The target is a MarR family transcriptional regulator from Saccharopolyspora.

Target sequence: MKSSPSRDAASRKHHADAIDAFEAATRMLVGLATRSLAGETVTLPQFRLLAALADRGPLPSSRAAAALGLNASSVTRLGDRLELVGLLSRTREPYNRSVVTLALTTAGDELVHRVLASRRETLSRLLGKLDPREVDGAVKALWRLTKLAAADEALGDLVPYPHG

Starting minibinder sequence: SDELSGEESLINFLEDFINNADYPSYTVAEAFRVHPKAAEAMDDGDDLLDWLEDNDPSFYRDQMDLMRKADVDRDDFKKAFKKRKSR

Predicted structure:
């Protein structure tokens, strides 16, 4: 027995609506990301490095590269710019000069918290208008999709979104 | 330990999404969404960006602003465009 054409059409419409919704949400999130940096002198990749240091504390440059999925030269270039503008500092370990540790300056820490607070305020206001069960359902669905994409061989180049 | 609220968990997910997004691919995808015929007709991302500047300058300005904030230069855009067209 095969699916009725009417039921197949309804299923395709539900998937198309969901894809449209995800695309609209993606545009909203990208807009939030860029707007939250409008008053700041850093780009999104530069902010990502600073945020990693705020979350994890000082890191050897090699561990920052691994955490961000970047090669060493990319982290060096981001670090050069950020150190020049006073948002992070780099120090060599006294007994292993090949190890360079990245750390936020006070200004870098303040920038990260200011941007994250702005993003969180906007998201919390929007999400606060939703029923808590809707929010819980969205969390489950998004994490499930991320895990399915990570496991799919054809989609293996998608970056997972680790959480928790 | 204390359980994170559904709202807090969702905010954390969305912040991780923003931090890990593939911005070069996103900028190309937006050009295909807004101008699908032009994007499909071009062989090179430079040609598409030049076409946008001439034919939809307001979108071009928004596109270049996004690319600048995401640290996507023209070479990054060209690579992402080529990757999309090869698939």
């Amino acid at each position: 027995m095969k699916s009725s054409p009417s039921r197949d059409a309804a299923s395709r419409k539900h998937h198309a609506d969901a894809i449209d919704a995800f695309e609209a949400a993606t545009r909203m999130l990208v807009g939030l990301a860029t707007r939250s940096l409008a008053g700041e002198t850093v780009t999104l990749p530069q902010f990502r490095l600073l945020a990693a240091l705020a979350d994890r504390g000082p890191l050897p440059s090699s561990r920052a590269a691994a955490a961000l999925g970047l090669n060493a030269s990319s982290v060096t270039r981001l670090g050069d710019r950020l150190e020049l503008v006073g948002l992070l500092s780099r120090t060599r370990e006294p007994y292993n000069r090949s190890v360079v540790t990245l750390a936020l300056t006070t200004a870098g820490d303040e920038l990260v918290h200011r941007v994250l607070a702005s993003r969180r305020e906007t998201l919390s206001r929007l999400l606060g208008k939703l029923d808590p069960r809707e929010v819980d359902g969205a969390v489950k669905a998004l994490w499930r999709l991320t895990k399915l994409a990570a496991a799919d061989e054809a989609l293996g180049d998608l970056v997972p979104y680790p959480h928790g | 330990s204390d359980e994170l609220s559904g709202e807090e968990s969702l905010i954390n997910f969305l912040e991780d999404f923003i931090n890990n997004a593939d911005y070069p691919s996103y900028t190309v995808a937006e050009a295909f969404r807004v101008h699908p015929k032009a994007a499909e007709a071009m062989d090179d991302g430079d040609d598409l960006l030049d076409w946008l500047e001439d034919n939809d300058p307001s979108f071009y300005r928004d596109q270049m602003d996004l690319m600048r904030k995401a640290d996507v230069d023209r070479d990054d855009f060209k690579k992402a465009f080529k990757k999309r067209k090869s698939r």

All structures and outcomes described here come from computation, and none has been measured in an experiment.

## Design 1

The binder's T27, in helix 2, makes no lasting contact with the target. What does T27I do?

Computed binding goes up, and T27I is carried forward. I27 makes no lasting contact either, but binder E30 gains a salt bridge to target R27, and binder L66 meets target V30. The benefit is probably indirect.

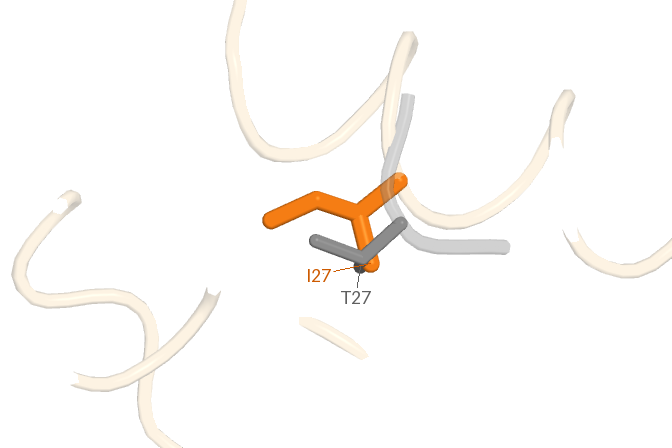
T27I, with no target residue near enough to draw; close-ups show old side chains in gray, new ones in orange and target residues in blue. Dashes in these pictures mark polar contacts in a single prediction; only those that persist from model to model count as bonds in the text.

## Design 2

F13 in binder helix 1 rests against target L142 and W143, while Y26 in helix 2 covers target T26, R27 and V30. How does F13W+Y26V fare?

Predicted binding is far weaker than for the best design so far. W13 keeps its neighbors and adds hydrogen bonds to target T146 and the L142 backbone, but V26 loses target R27. Losing the ring at 26 may outweigh those gains, though either mutation could be responsible.

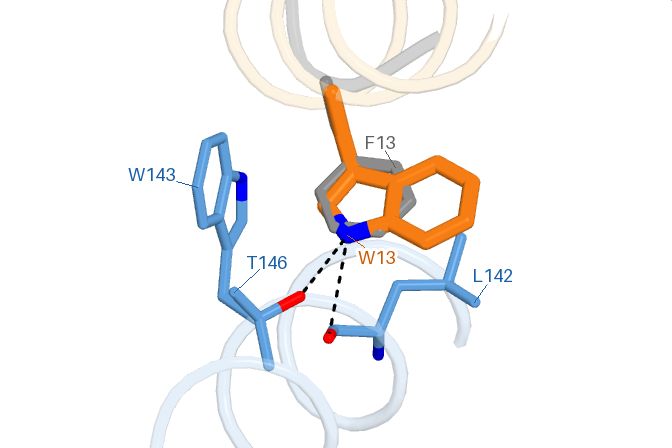
F13W beside target L142, W143 and T146.

## Design 3

Binder Y23, in helix 2, lies against target V30 and L44, and A70 in helix 5 grazes target L44 and P45. What follows from Y23F+A70I?

The predicted effect is strongly negative, and the binder can no longer be placed reliably. The tyrosine hydroxyl may matter, or isoleucine may crowd the space at 70.

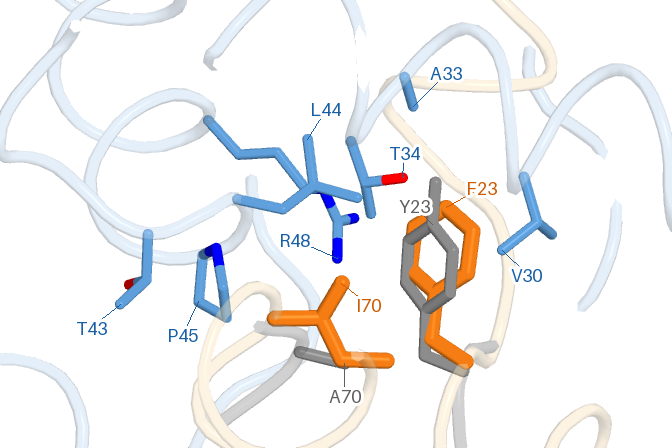
Y23F+A70I near target V30, L44 and P45.

## Design 4

N19 in binder helix 1 hydrogen-bonds to target R119 and, through a backbone interaction, to R48. Y26 covers target T26, R27 and V30. What happens with N19E+Y26M?

Computed binding goes down. E19 keeps the R48 bond, touches target F47 and forms a salt bridge with R119, but M26 retains only target V30. A flexible chain probably covers this patch less well than a ring.

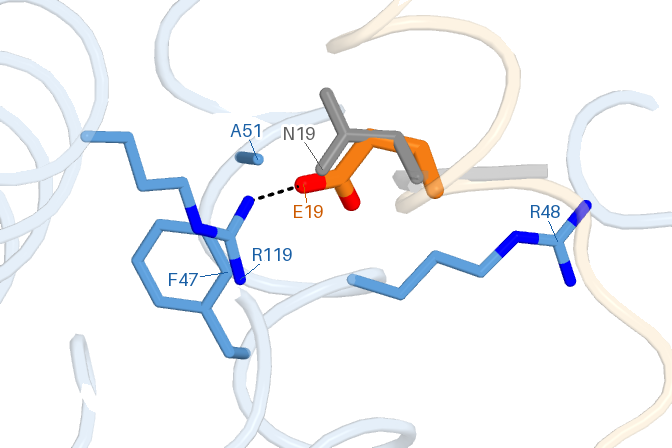
N19E among target F47, R48, A51 and R119.

## Design 5

Binder D71 sits in a loop against target T43 and P45, and N19 bonds to target R48 and R119. Where does N19E+D71T lead?

The pair is predicted to diminish binding greatly, leaving no trustworthy model of the complex. Since design 4 held its position with N19E, suspicion falls on D71T, whose branched, neutral side chain may suit the loop poorly.

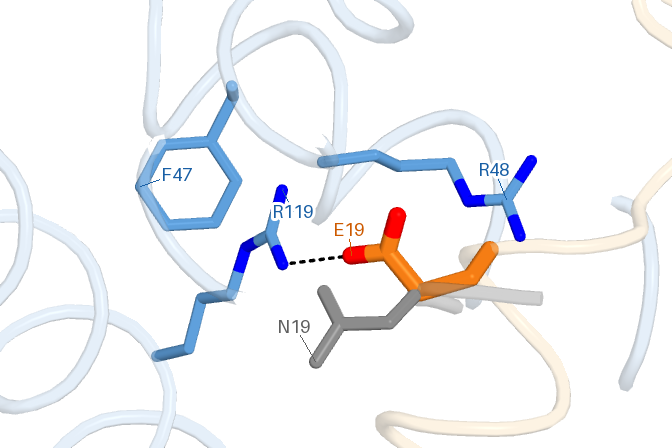
N19E with target F47, R48 and R119.

## Design 6

S9 in binder helix 1 touches target V139, and L66 in helix 5 touches target V30. What is the effect of S9I+L66K?

It is computed to be unfavorable. I9 still meets V139, while K66 leaves V30 and only brushes target T34. Binder N20 also loses its hydrogen bond to target R48. A charged lysine is plausibly a poor partner for the nonpolar valine.

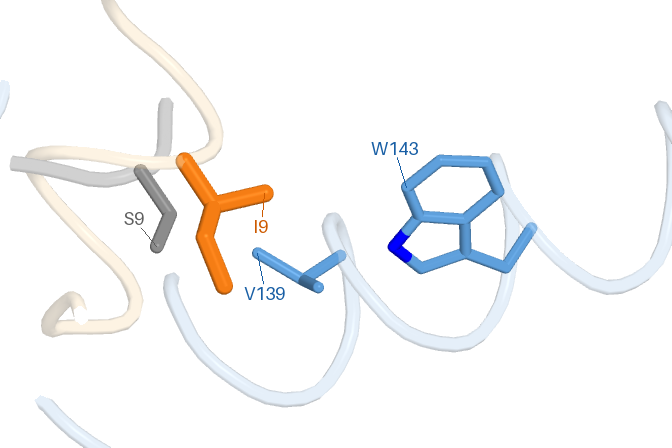
S9I next to target V139 and W143.

## Design 7

E7 in binder helix 1 hydrogen-bonds to target S124 and touches L127, while E30 pairs with target R27. How does E7Y+E30D compare with the best design so far?

Predicted binding is weaker. Y7 keeps L127 but loses the hydrogen bond, and D30 hardly reaches R27. Aspartate has the same charge as glutamate but seems too short for this salt bridge.

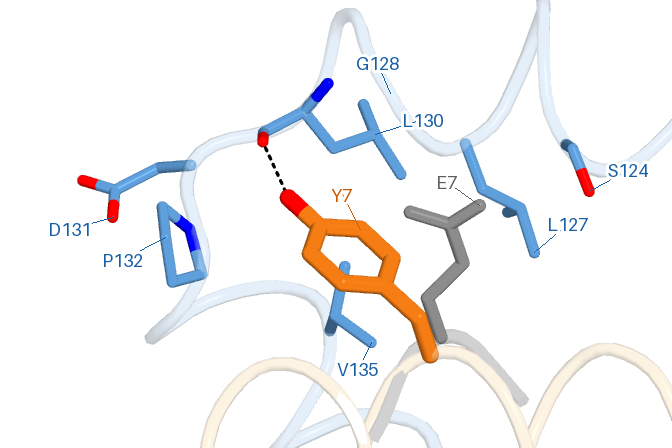
E7Y near target S124, L127 and V135.

## Design 8

F17 in binder helix 1 leans on target T26 and L29, whereas the terminal R87 has no lasting target contact. What comes of F17M+R87K?

The predicted effect is negative. M17 only skims L29, and K87 remains out of contact, so the missing ring at 17 is the likelier cause.

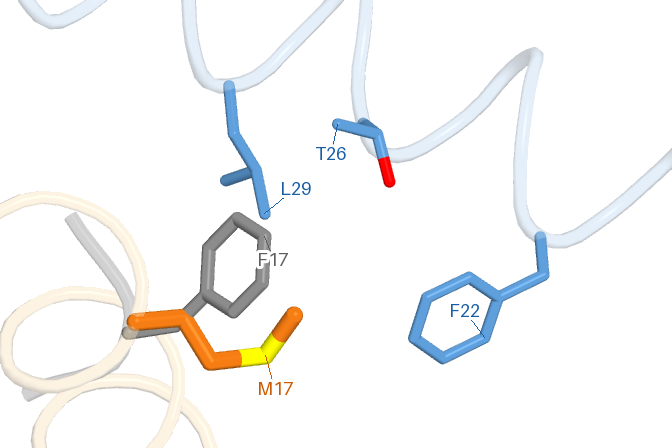
F17M facing target F22, T26 and L29.

## Design 9

In binder helix 1, S9 touches target V139 and E15 forms a salt bridge with target R120. What does S9A+E15D do?

Computed binding goes down. A9 scarcely meets V139, and D15 gives up the salt bridge for glancing contact with target L116 and R119. Both smaller side chains appear to fall short of their partners.

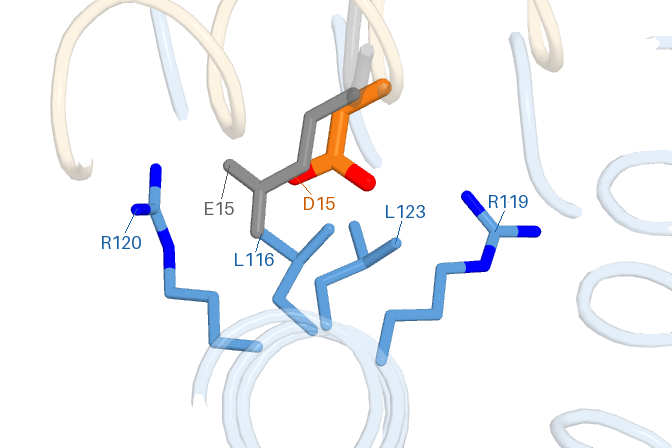
E15D among target L116, R119, R120 and L123.

## Design 10

Binder F13 contacts target L142 and W143, and E30 holds its salt bridge to target R27. How does F13A+E30Y turn out?

It is computed to be highly unfavorable. A13 keeps only W143, and Y30 replaces the salt bridge with a hydrogen bond to R27. Binder N20 also lets go of target R48. Reduced hydrophobic burial and the lost charge pair may both contribute.

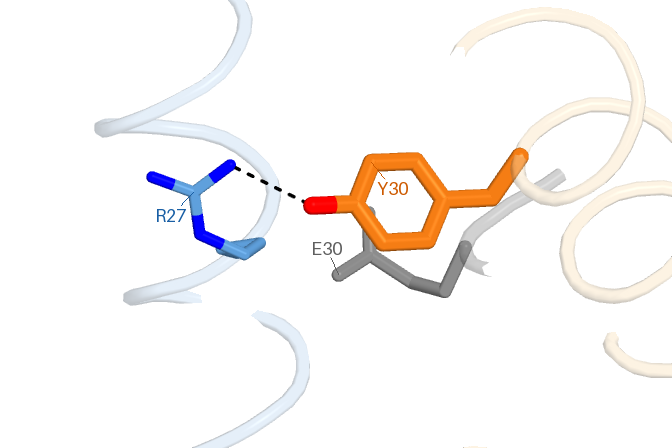
E30Y beside target R27.

## Design 11

L10 in binder helix 1 nestles against target L127 and V139, and Y23 against target V30 and L44. What happens with L10I+Y23F?

Predicted binding is much weaker, with no dependable placement of the binder. Both designs containing Y23F end this way, which implicates the hydroxyl, although the mutation is never tested alone and isoleucine's branching could also disturb helix 1.

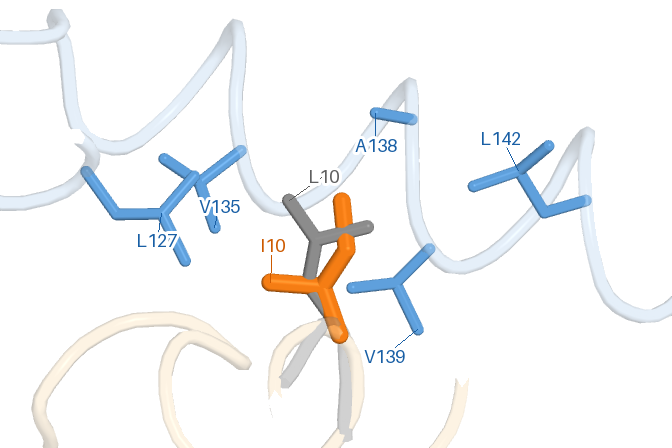
L10I near target L127, V135, V139 and L142.

## Design 12

I18 in binder helix 1 sits against target L29 and A33. What does I18K do on its own?

Computed binding goes down sharply, and the binding arrangement becomes uncertain. The likely reason is the cost of burying a positive charge against nonpolar residues, with target R119 also nearby.

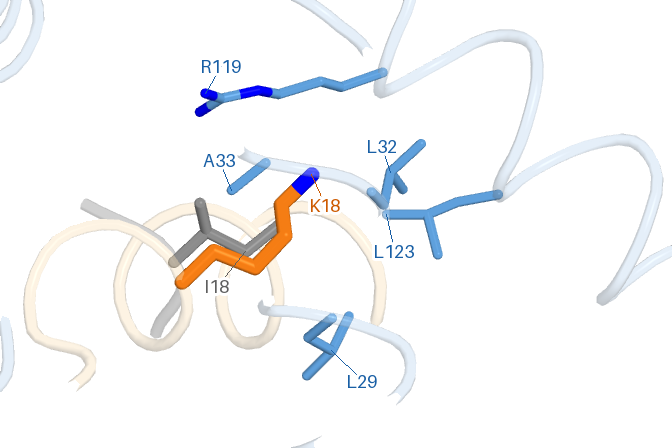
I18K among target L29, L32, A33, R119 and L123.

## Design 13

Binder L10 touches target L127 and V139, and its neighbor I11 spans target R120, L123, S124 and L127. What follows from L10Y+I11V?

The predicted effect is strongly negative. Y10 adds target L142, but V11 loses S124 and L127, and binder E15 loses its salt bridge. A bulkier residue beside a smaller one may change how helix 1 sits.

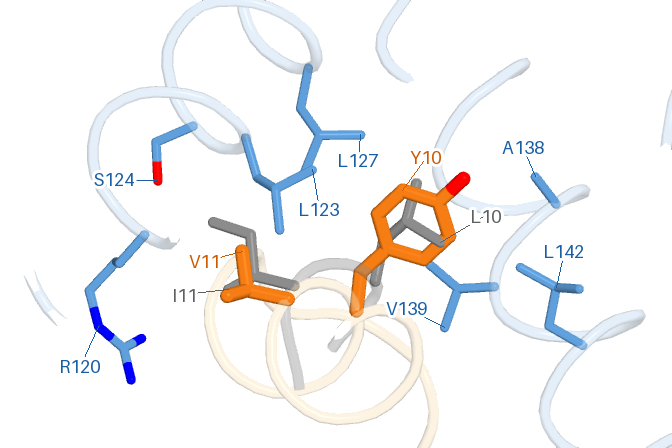
L10Y+I11V with target R120, L123, S124, L127, V139 and L142.

## Design 14

Binder F13 meets target L142 and W143, and F17 meets target T26 and L29. How does F13L+F17L fare?

This pair is predicted to diminish binding. L13 keeps only L142, L17 has no lasting contact, and binder E30 loses its salt bridge. Leucine is hydrophobic but apparently lacks the reach of the rings.

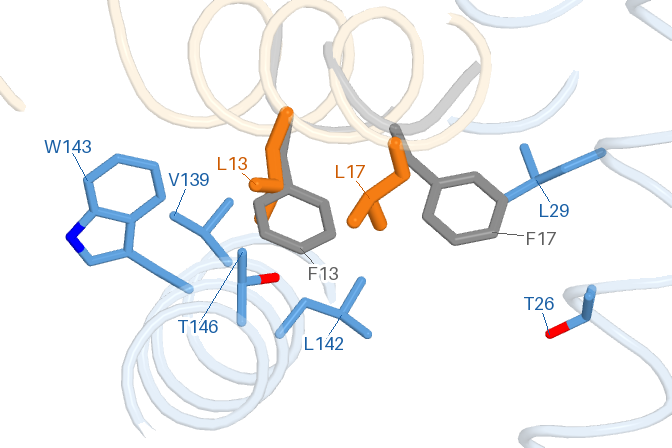
F13L+F17L near target T26, L29, L142 and W143.

## Design 15

Binder E15 pairs with target R120, while M64 in helix 5 has no lasting target contact. What is the effect of E15L+M64E?

Predicted binding is stronger, and both mutations join T27I in the best design so far. L15 trades the salt bridge for contact with target R119 and L123, and binder N19 settles against target R48. Leucine probably suits L123 and the arginine's nonpolar stem. E64 stays off the interface, though it could contribute indirectly.

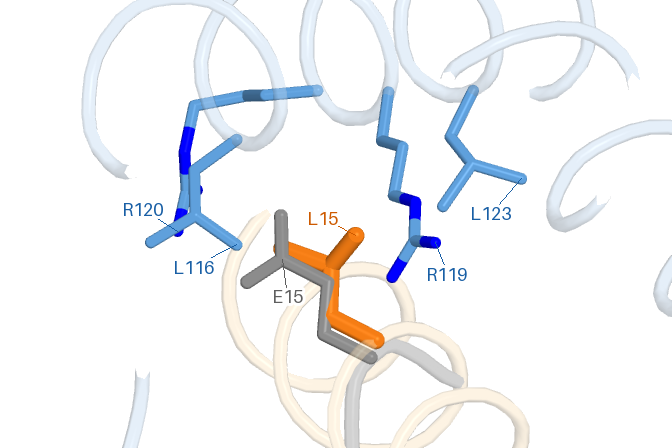
E15L alongside target L116, R119, R120 and L123.

## Design 16

A21, in a binder loop, makes no lasting target contact, and Y26 covers target T26, R27 and V30. Where does A21I+Y26F lead?

The pair is computed to be favorable and is kept. I21 reaches target V30, while F26 preserves all the tyrosine's partners. Binder F17 gains target F22, though I18 loses target L32 and R119. Fuller nonpolar cover around V30 may explain the gain, but neither mutation can be credited alone.

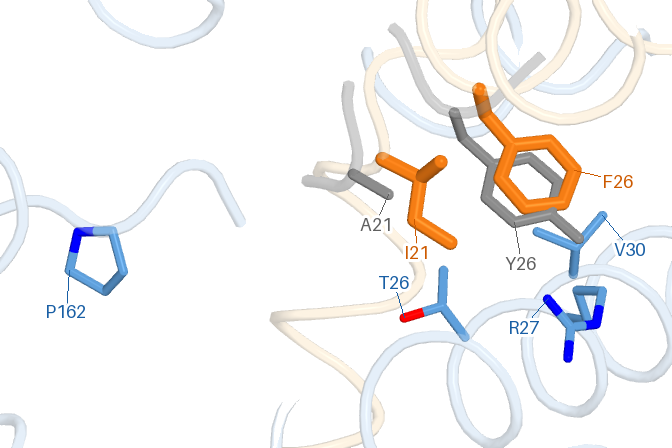
A21I+Y26F with target T26, R27, V30 and P162.

## What the predictions favor

The best design overall is T27I+E15L+M64E+A21I+Y26F, with far stronger predicted binding than the start and a confidently modelled interface.

Final sequence: SDELSGEESLINFLLDFINNIDYPSFIVAEAFRVHPKAAEAMDDGDDLLDWLEDNDPSFYRDQEDLMRKADVDRDDFKKAFKKRKSR

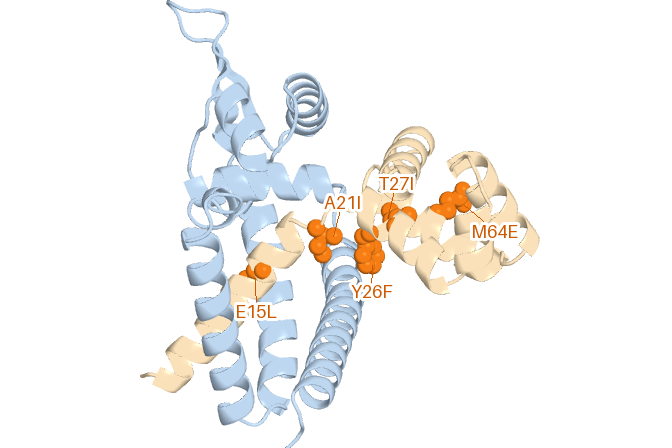
The final complex, with the target pale blue, the binder pale orange and the mutated side chains as orange spheres.

The predictions favor a hydrophobic face on binder helix 1. L10, I11, L14, L15 and I18 cover target L29, A33, L123, L127 and V139, while the rings of F13 and F17 reach target L142, F22 and T26. Around target V30, they favor nonpolar I21 and L66, tyrosine at 23 and a ring at 26.

Polar binder residues complete the modelled interface: E7 bonds to target S124, N19 and N20 to R48, and D71 to T43, while E30 has the length and charge to pair with target R27. Away from the target, I27 and E64 are retained, though the contacts do not explain their roles.

The clearest thing to avoid is lysine at binder position 18. Designs that remove the rings at 13, 17 or 26, shorten E30 or include Y23F also have weaker predicted binding, although those lessons come from paired mutations and are less certain.